Designing a minibinder against ZapC

ZapC is a cell division protein from Gammaproteobacteria. The site addressed here includes a short helix carrying an aromatic pair, a neighboring loop with histidine and lysine, and a nearby stretch that runs from small and nonpolar residues to another lysine.

Target sequence: MLRPSERWYWTYCPTKDRLLLDISDDAQFCSPFAASQLISQPVQQALSMAEAEMFWAIDDSLQLLALPPTVRLEICLTALSSAFVLPQGHKSWYFQAYSEYSPKAFELVRLHGSNSQYALVVATEGQSSSCLLLGEVDTLAGKTLPRLHLLRLLNNRLLPLQQGAQYRQSA

Starting binder, 75 residues: GTVDLSTMSRDEIREAIRRFVAEGGEVVVVDPSGELPPMPFTYDPSNPAANPEFVDLTEEDIEDLVDVALAYRAR

Predicted starting complex, target first:
Amino acid sequence: MLRPSERWYWTYCPTKDRLLLDISDDAQFCSPFAASQLISQPVQQALSMAEAEMFWAIDDSLQLLALPPTVRLEICLTALSSAFVLPQGHKSWYFQAYSEYSPKAFELVRLHGSNSQYALVVATEGQSSSCLLLGEVDTLAGKTLPRLHLLRLLNNRLLPLQQGAQYRQSA
Amino acid sequence: GTVDLSTMSRDEIREAIRRFVAEGGEVVVVDPSGELPPMPFTYDPSNPAANPEFVDLTEEDIEDLVDVALAYRAR
């Protein structure tokens, strides 16, 4: 697996209208986030030590799932990219409510819309968490959200992984 | 009292949700199969920090809530 390094750098690309992470001469990650979604548009901003620590914490959590290395890398880099994204409105009504639970950042959780799906907690604040979907989920509103969709949810919509949840990945 | 959305039309649900956001209160939708618990929403606009999910809802968010009520009770 690639190892995060201070030689990696964030750049917003106006031509692609995407936040990018330059890894090497031969490798570049294209995040899903356009300028309209971003707090700022970095210009060759070196990967920080905190971002490297976040990468490894997330990769450790993902070891609980049987995912290919390229899929784990994509999840890690998308999660790191989410720190540049504008605050989201809550979408808690998309998922069933349970007992309040306080996840830790970079923990895996379960969500229950019409089906079950895993998510990665990328940030916590008060009673809410920002979550990155690890697979497709059908919401209670009748919408289907894609893998790697970023959501802000109340913590009472989240369940710990260890309560008998099964990881589900559509397709 | 709690406003039960389970028997309302789409337009009635939308109006109930608009009032809920503007004036606060409680609304609920019930899963008729009984497999899932009732889904209540509570909001007090004078204390928005207690229910931050209802702060600054867009029209799209209101339609999502309408769709949740309709989908949940159709289970």

Every effect described here rests on a computer's assessment of a modelled interface, so neither structures nor outcomes are measured.

At the start, the binder's Phe41, Phe54, Leu57, Leu65 and Val68 gather around ZapC's Trp93. On the binder's second helix, Glu60, Asp61 and Asp64 face the target's Lys91 and Lys143, while Pro52 and Glu53, in a binder loop, rest against the target's His90 and Leu154. A script picks the mutations, and each candidate is built from and compared with the current lead, initially this starting design. Mutated positions always belong to the binder.

The first candidate combines Phe41 to Ala, Glu53 to Tyr, Asp67 to Ala and Val68 to Phe, and predicted affinity falls sharply. The model cannot place it reliably on the target. All these positions touched ZapC: Phe41 at Trp93, Glu53 at His90 and Leu154, Asp67 at Ala141, and Val68 at Trp93, Leu140 and Ala141. Removing one ring beside Trp93 and inserting another elsewhere may spoil the fit, but no single mutation can be blamed.

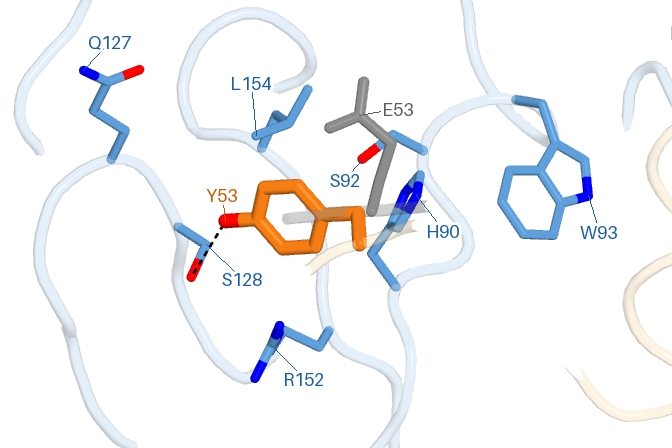
Glu53 to Tyr near ZapC's His90, Ser92 and Leu154, with the old side chain in gray, the new one in orange and target residues in blue. The close-ups each come from a single predicted structure, whose polar contacts are dashed; the discussion ignores those that don't recur across predictions.

With Pro40 to Arg, Ala71 to Met and Tyr72 to Phe, the modelled interaction gets stronger. On the second helix, Ala71 only grazed ZapC's Leu140, whereas the longer methionine packs against it, and Phe72 now brushes it too. Position 40 has no lasting contact either way, but the adjacent Met39 settles against the target's Trp93 and Leu140. Fuller nonpolar coverage is a plausible reason for the gain. This becomes the current lead.

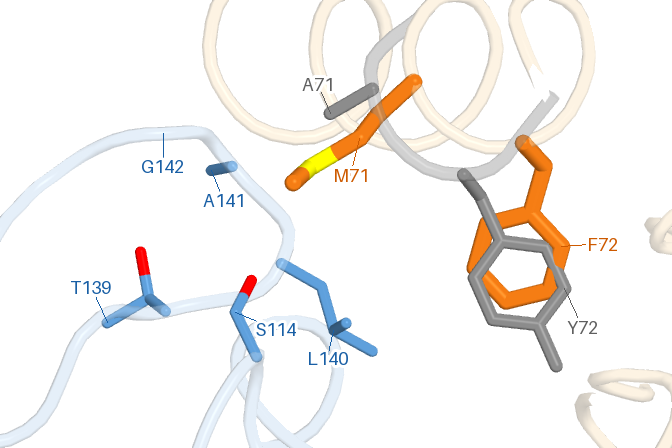
Ala71 to Met and Tyr72 to Phe beside ZapC's Leu140, Ala141 and Gly142.

Next come Asp61 to Glu, Asp64 to Glu and Asp67 to Thr, all on the second helix, and the candidate underperforms in silico. Glu61 retains the salt bridge to ZapC's Lys91, and Thr67 still touches Ala141. Glu64 keeps its links to the target's Tyr94 and Lys143, adding a salt bridge to Lys91 and a hydrogen bond to Trp93. These richer contacts do not explain the decline, though longer acids may cost more to hold in place.

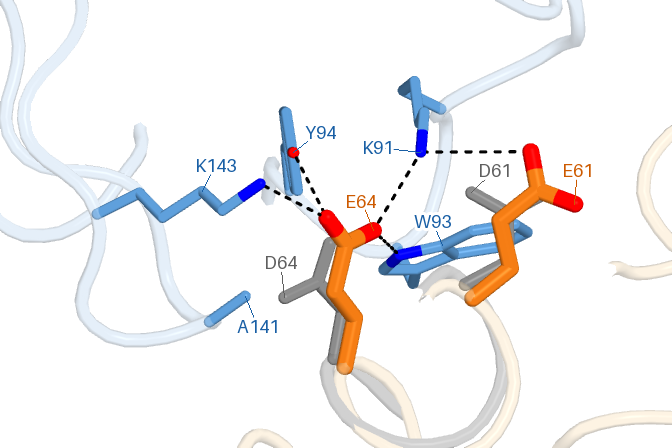
Asp64 to Glu and Asp61 to Glu among ZapC's Lys91, Trp93, Tyr94 and Lys143.

Val3 to Thr with Val30 to Arg is expected to enhance affinity. Neither position, one in the first strand and one in a loop, has a stable target contact before or after. Elsewhere, the binder's Met71 gains packing with ZapC's Ala141 and Gly142, while Met39 leaves Trp93 and Leu140. The effect seems indirect and its cause is unclear. Both mutations carry forward into the current lead.

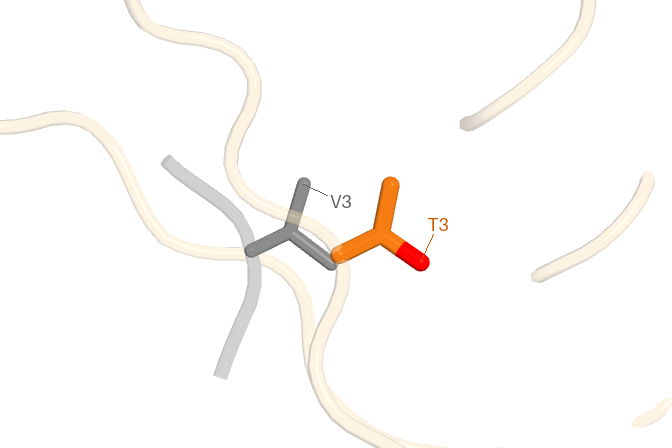
Val3 to Thr, with no target residue close enough to show.

Thr2 to Val and Thr42 to Arg leave predicted affinity about level. These strand positions have no persistent contact with ZapC in either version, so the added charge at 42 finds no partner there. The current lead stays.

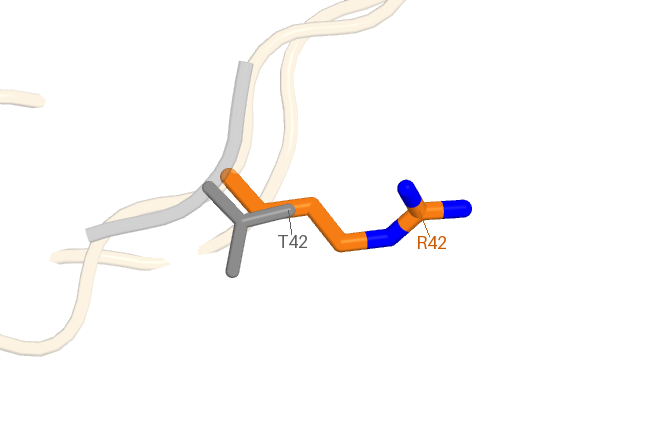
Thr42 to Arg, with no target residue near enough to draw.

Pairing Thr2 to Val with Ser46 to Asn makes little difference in silico. Like position 2, loop position 46 stays out of regular contact with ZapC, which fits the flat result. Neither mutation is kept.

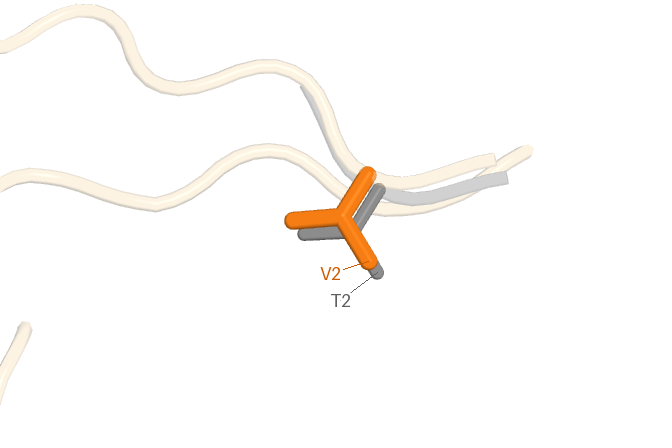
Thr2 to Val, with no target residue in the immediate vicinity.

After Pro52 to Ser and Leu57 to Lys, the modelled interaction gets much weaker. In the binder loop, Pro52 lay against ZapC's His90, Gln127 and Leu154, while serine offers only a hydrogen bond to His90. Lys57 still touches Trp93, as leucine did, and bonds to the His90 backbone, but the binder's Ala49 loses a backbone hydrogen bond to the target's Gln127. The new polar links apparently cannot make up for a rigid proline and a nonpolar leucine, and Lys57 adds positive charge to a site that already has plenty.

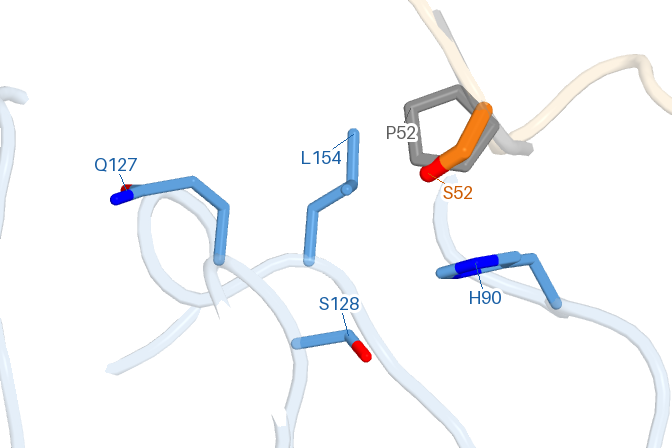
Pro52 to Ser next to ZapC's His90, Gln127 and Leu154.

A candidate carrying Ile17 to Phe, Met39 to Lys, Phe41 to Tyr and Val55 to Ala outperforms the current lead in silico. Positions 17, in the first helix, and 55, in the loop, have no sustained target contact before or after. On the third strand, Lys39 now skims ZapC's Leu140, and Tyr41 touches Trp93 more lightly than phenylalanine did. The contacts do not account for the gain, but they suggest that close packing at 41 is dispensable. This is the new current lead.

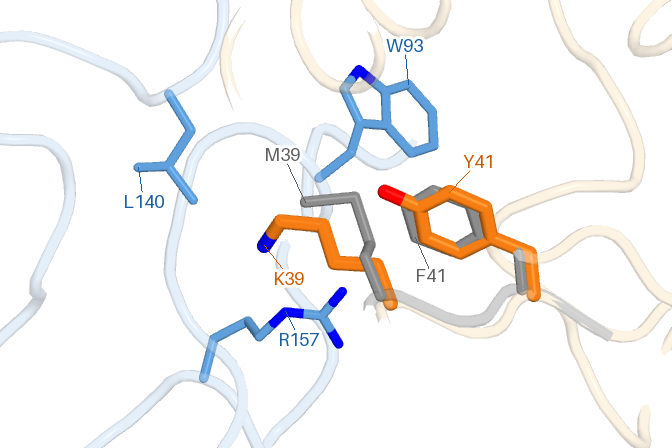
Phe41 to Tyr and Met39 to Lys near ZapC's Trp93, Leu140 and Arg157.

Predicted affinity falls steeply with Glu53 to Asp, Asp61 to Arg, Leu65 to Met and Met71 to Lys. No dependable binding arrangement emerges. In the current lead, Glu53 reaches ZapC's Ser92 with a hydrogen bond and Arg157 with a salt bridge, which a shorter acid may struggle to do. Arg61 replaces the partner of the target's Lys91 with a like charge. Leu65's packing on Trp93 and Met71's on Ala141 and Gly142 are also at stake, so the cause remains open.

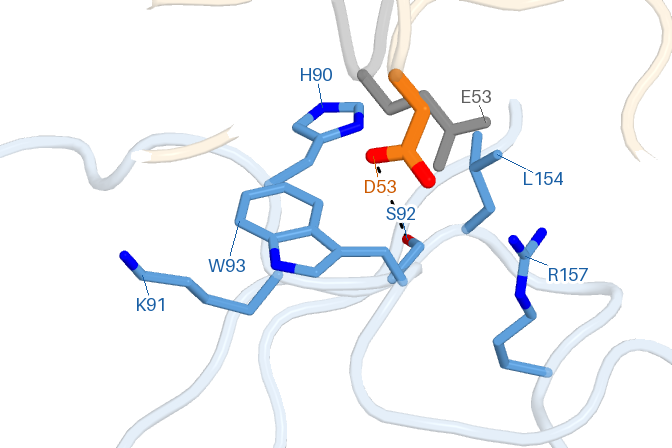
Glu53 to Asp near ZapC's His90, Ser92, Leu154 and Arg157.

Leu57 to Ala, Leu65 to Gln, Asp67 to Glu and Val68 to Gly are together expected to reduce affinity greatly. Ala57 scarcely reaches ZapC's Trp93, and Gln65 sets a polar amide against the ring where leucine sat. Gly68 gives up valine's contact with Trp93 and, like Glu67, only grazes Ala141. The binder's Glu53 also loses its hydrogen bond to the target's Ser92. Stripping nonpolar cover from the tryptophan is a likely cost, and glycine may loosen the helix.

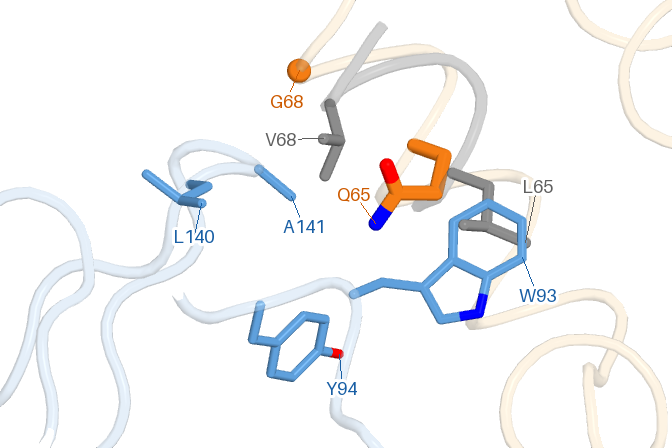
Val68 to Gly and Leu65 to Gln facing ZapC's Trp93, Tyr94, Leu140 and Ala141.

The combination of Phe54 to Glu, Asp61 to Ser and Leu65 to Val underperforms by a wide margin in silico. Its position on the target is too uncertain to read new contacts. The original residues all packed against ZapC's Trp93, and Asp61 also paired with Lys91. Trading a ring for a charge, removing the acid and shortening the leucine probably undermine the same patch.

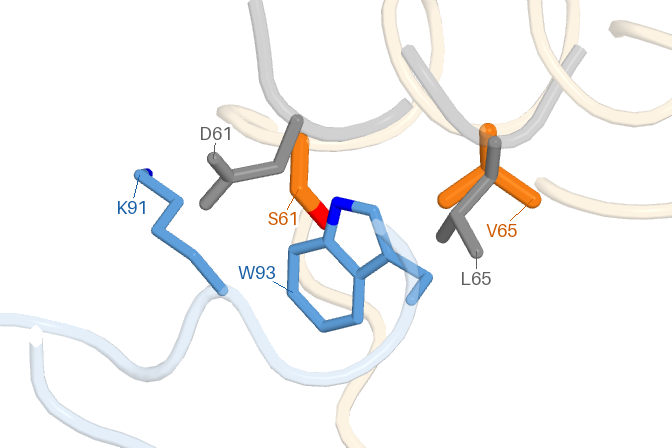
Asp61 to Ser and Leu65 to Val by ZapC's Lys91 and Trp93, with the variant laid onto the earlier design's pose.

For Ala49 to Ser, Leu65 to Phe and Met71 to Pro, the modelled interaction is far weaker. Loop position 49 has no firm target contact in either form. Despite its size, Phe65 makes only glancing contact with ZapC's Trp93, suggesting that shape matters more than bulk. Pro71 exchanges methionine's packing on Ala141 and Gly142 for a faint touch of Leu140, and may distort the helix. The binder's Glu53 again lets go of the target's Ser92 hydrogen bond.

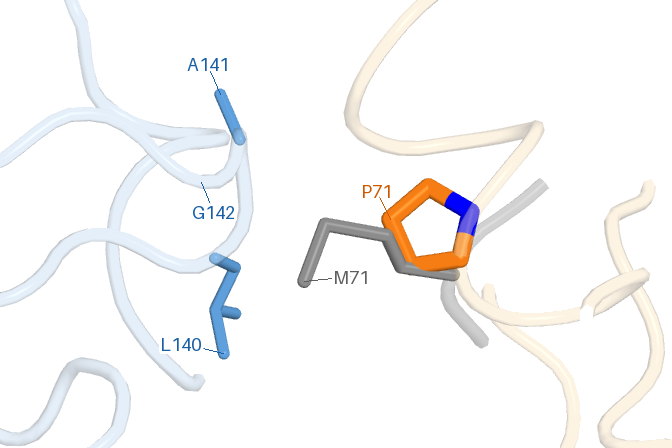
Met71 to Pro beside ZapC's Leu140, Ala141 and Gly142.

Phe54 to Trp plus Asp61 to Glu brings a large fall in predicted affinity. Both new residues still pack against ZapC's Trp93, and Glu61 preserves the Lys91 salt bridge. However, the binder's Glu53 loses its hydrogen bond to the target's Ser92, and Asp64 comes away from Ala141. The larger side chains may nudge their neighbors out of place. Glu61 has now featured in two setbacks, though never alone.

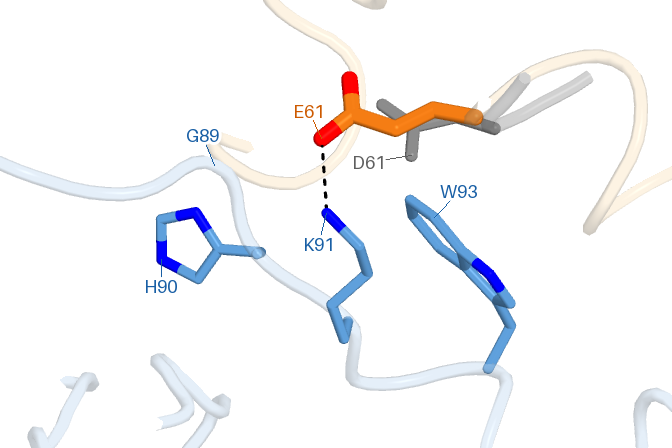
Asp61 to Glu near ZapC's His90, Lys91 and Trp93.

When Glu53 to Asp accompanies Asp64 to Ser, the modelled interaction gets dramatically weaker. The prediction yields no trustworthy placement. Asp64 had hydrogen bonded to ZapC's Tyr94 and formed a salt bridge with Lys143, which neutral serine cannot do. Asp53 keeps its charge but may fall short of the target's Ser92 and Arg157. Either change could be responsible.

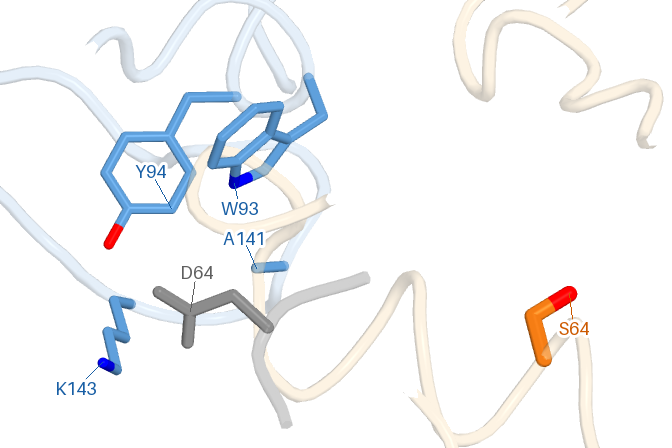
Asp64 to Ser by ZapC's Tyr94, Ala141 and Lys143, with the variant overlaid on the earlier design's pose.

Asp61 to Gly with Leu65 to Ile is expected to reduce affinity substantially. Ile65 still packs against ZapC's Trp93, but Gly61 hardly meets it and has no acid for Lys91. The binder's Asp64 picks up both of those partners, yet Phe54 loses Trp93 and Glu53 loses its bonds to Ser92 and Arg157. The disturbance thus spreads to the loop, perhaps because both glycine and isoleucine suit a helix less well than the residues they replace.

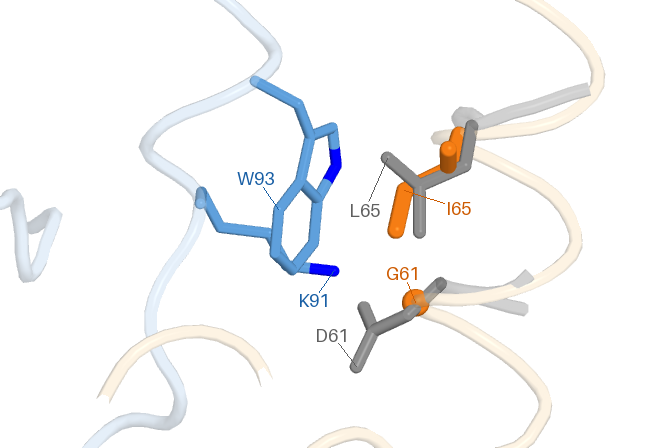
Asp61 to Gly and Leu65 to Ile facing ZapC's Lys91 and Trp93.

With Thr3 to Val, Arg40 to Leu and Met71 to Ala, predicted affinity holds roughly steady. Position 3 remains out of contact. Ala71 gives up packing on ZapC's Ala141 and Gly142 and just brushes Leu140, while Leu40, unlike arginine, touches the target's Ser170 and forms a backbone hydrogen bond with it. These changes may offset each other, or Met71 may simply matter little. The current lead is retained.

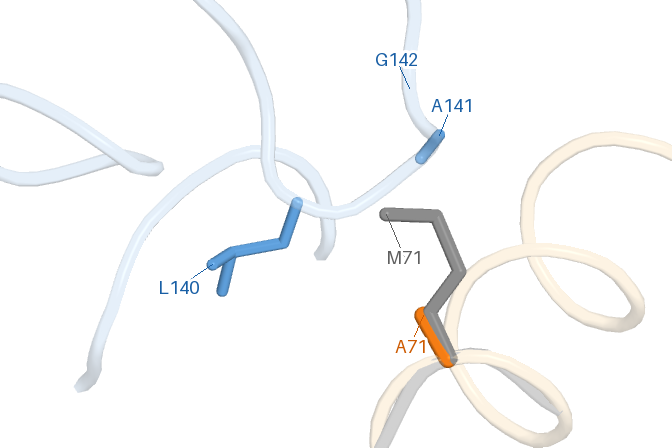
Met71 to Ala beside ZapC's Leu140, Ala141 and Gly142.

The best design overall is the eighth candidate, which far outperforms the start in silico and has a confidently predicted interface. It carries Val3 to Thr, Ile17 to Phe, Val30 to Arg, Met39 to Lys, Pro40 to Arg, Phe41 to Tyr, Val55 to Ala, Ala71 to Met and Tyr72 to Phe.

Final sequence: GTTDLSTMSRDEIREAFRRFVAEGGEVVVRDPSGELPPKRYTYDPSNPAANPEFADLTEEDIEDLVDVALMFRAR

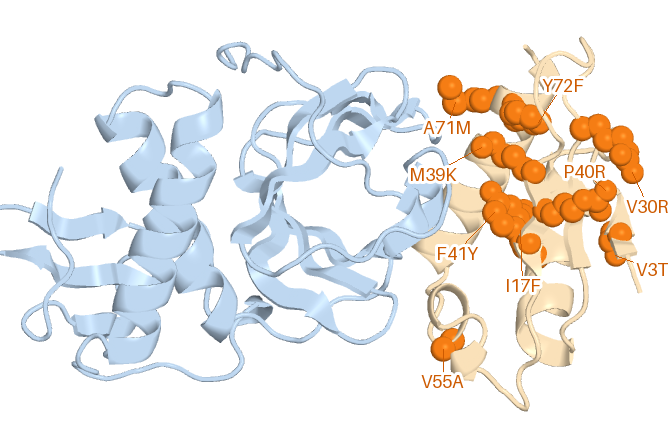
The final complex, with ZapC in pale blue, the binder in pale orange and side chains that differ from the start as orange spheres.

Since mutations always came in groups, the lessons for individual positions are inferences. The predictions favor a snug nonpolar cradle for ZapC's Trp93, made of the binder's Phe54, Leu57, Leu65 and Val68. Around it they favor acids of particular lengths: Asp61 for the target's Lys91, Asp64 for Tyr94 and Lys143, and the longer Glu53 for Ser92 and Arg157. The binder's Glu60 also pairs with Lys143, though it was never varied. At the edges, the preferred design keeps Pro52 against ZapC's His90 and Leu154, and Asp67 against Ala141. Met71 adds packing beside them on the helix side, at the target's Ala141 and Gly142, but appears optional.

The predicted gains all come from the rim of the interface or beyond it, leaving that core intact. What the predictions disfavor is resizing the cradle residues or making them polar, altering the length or charge of the central acids, and putting glycine or proline into the binding helix.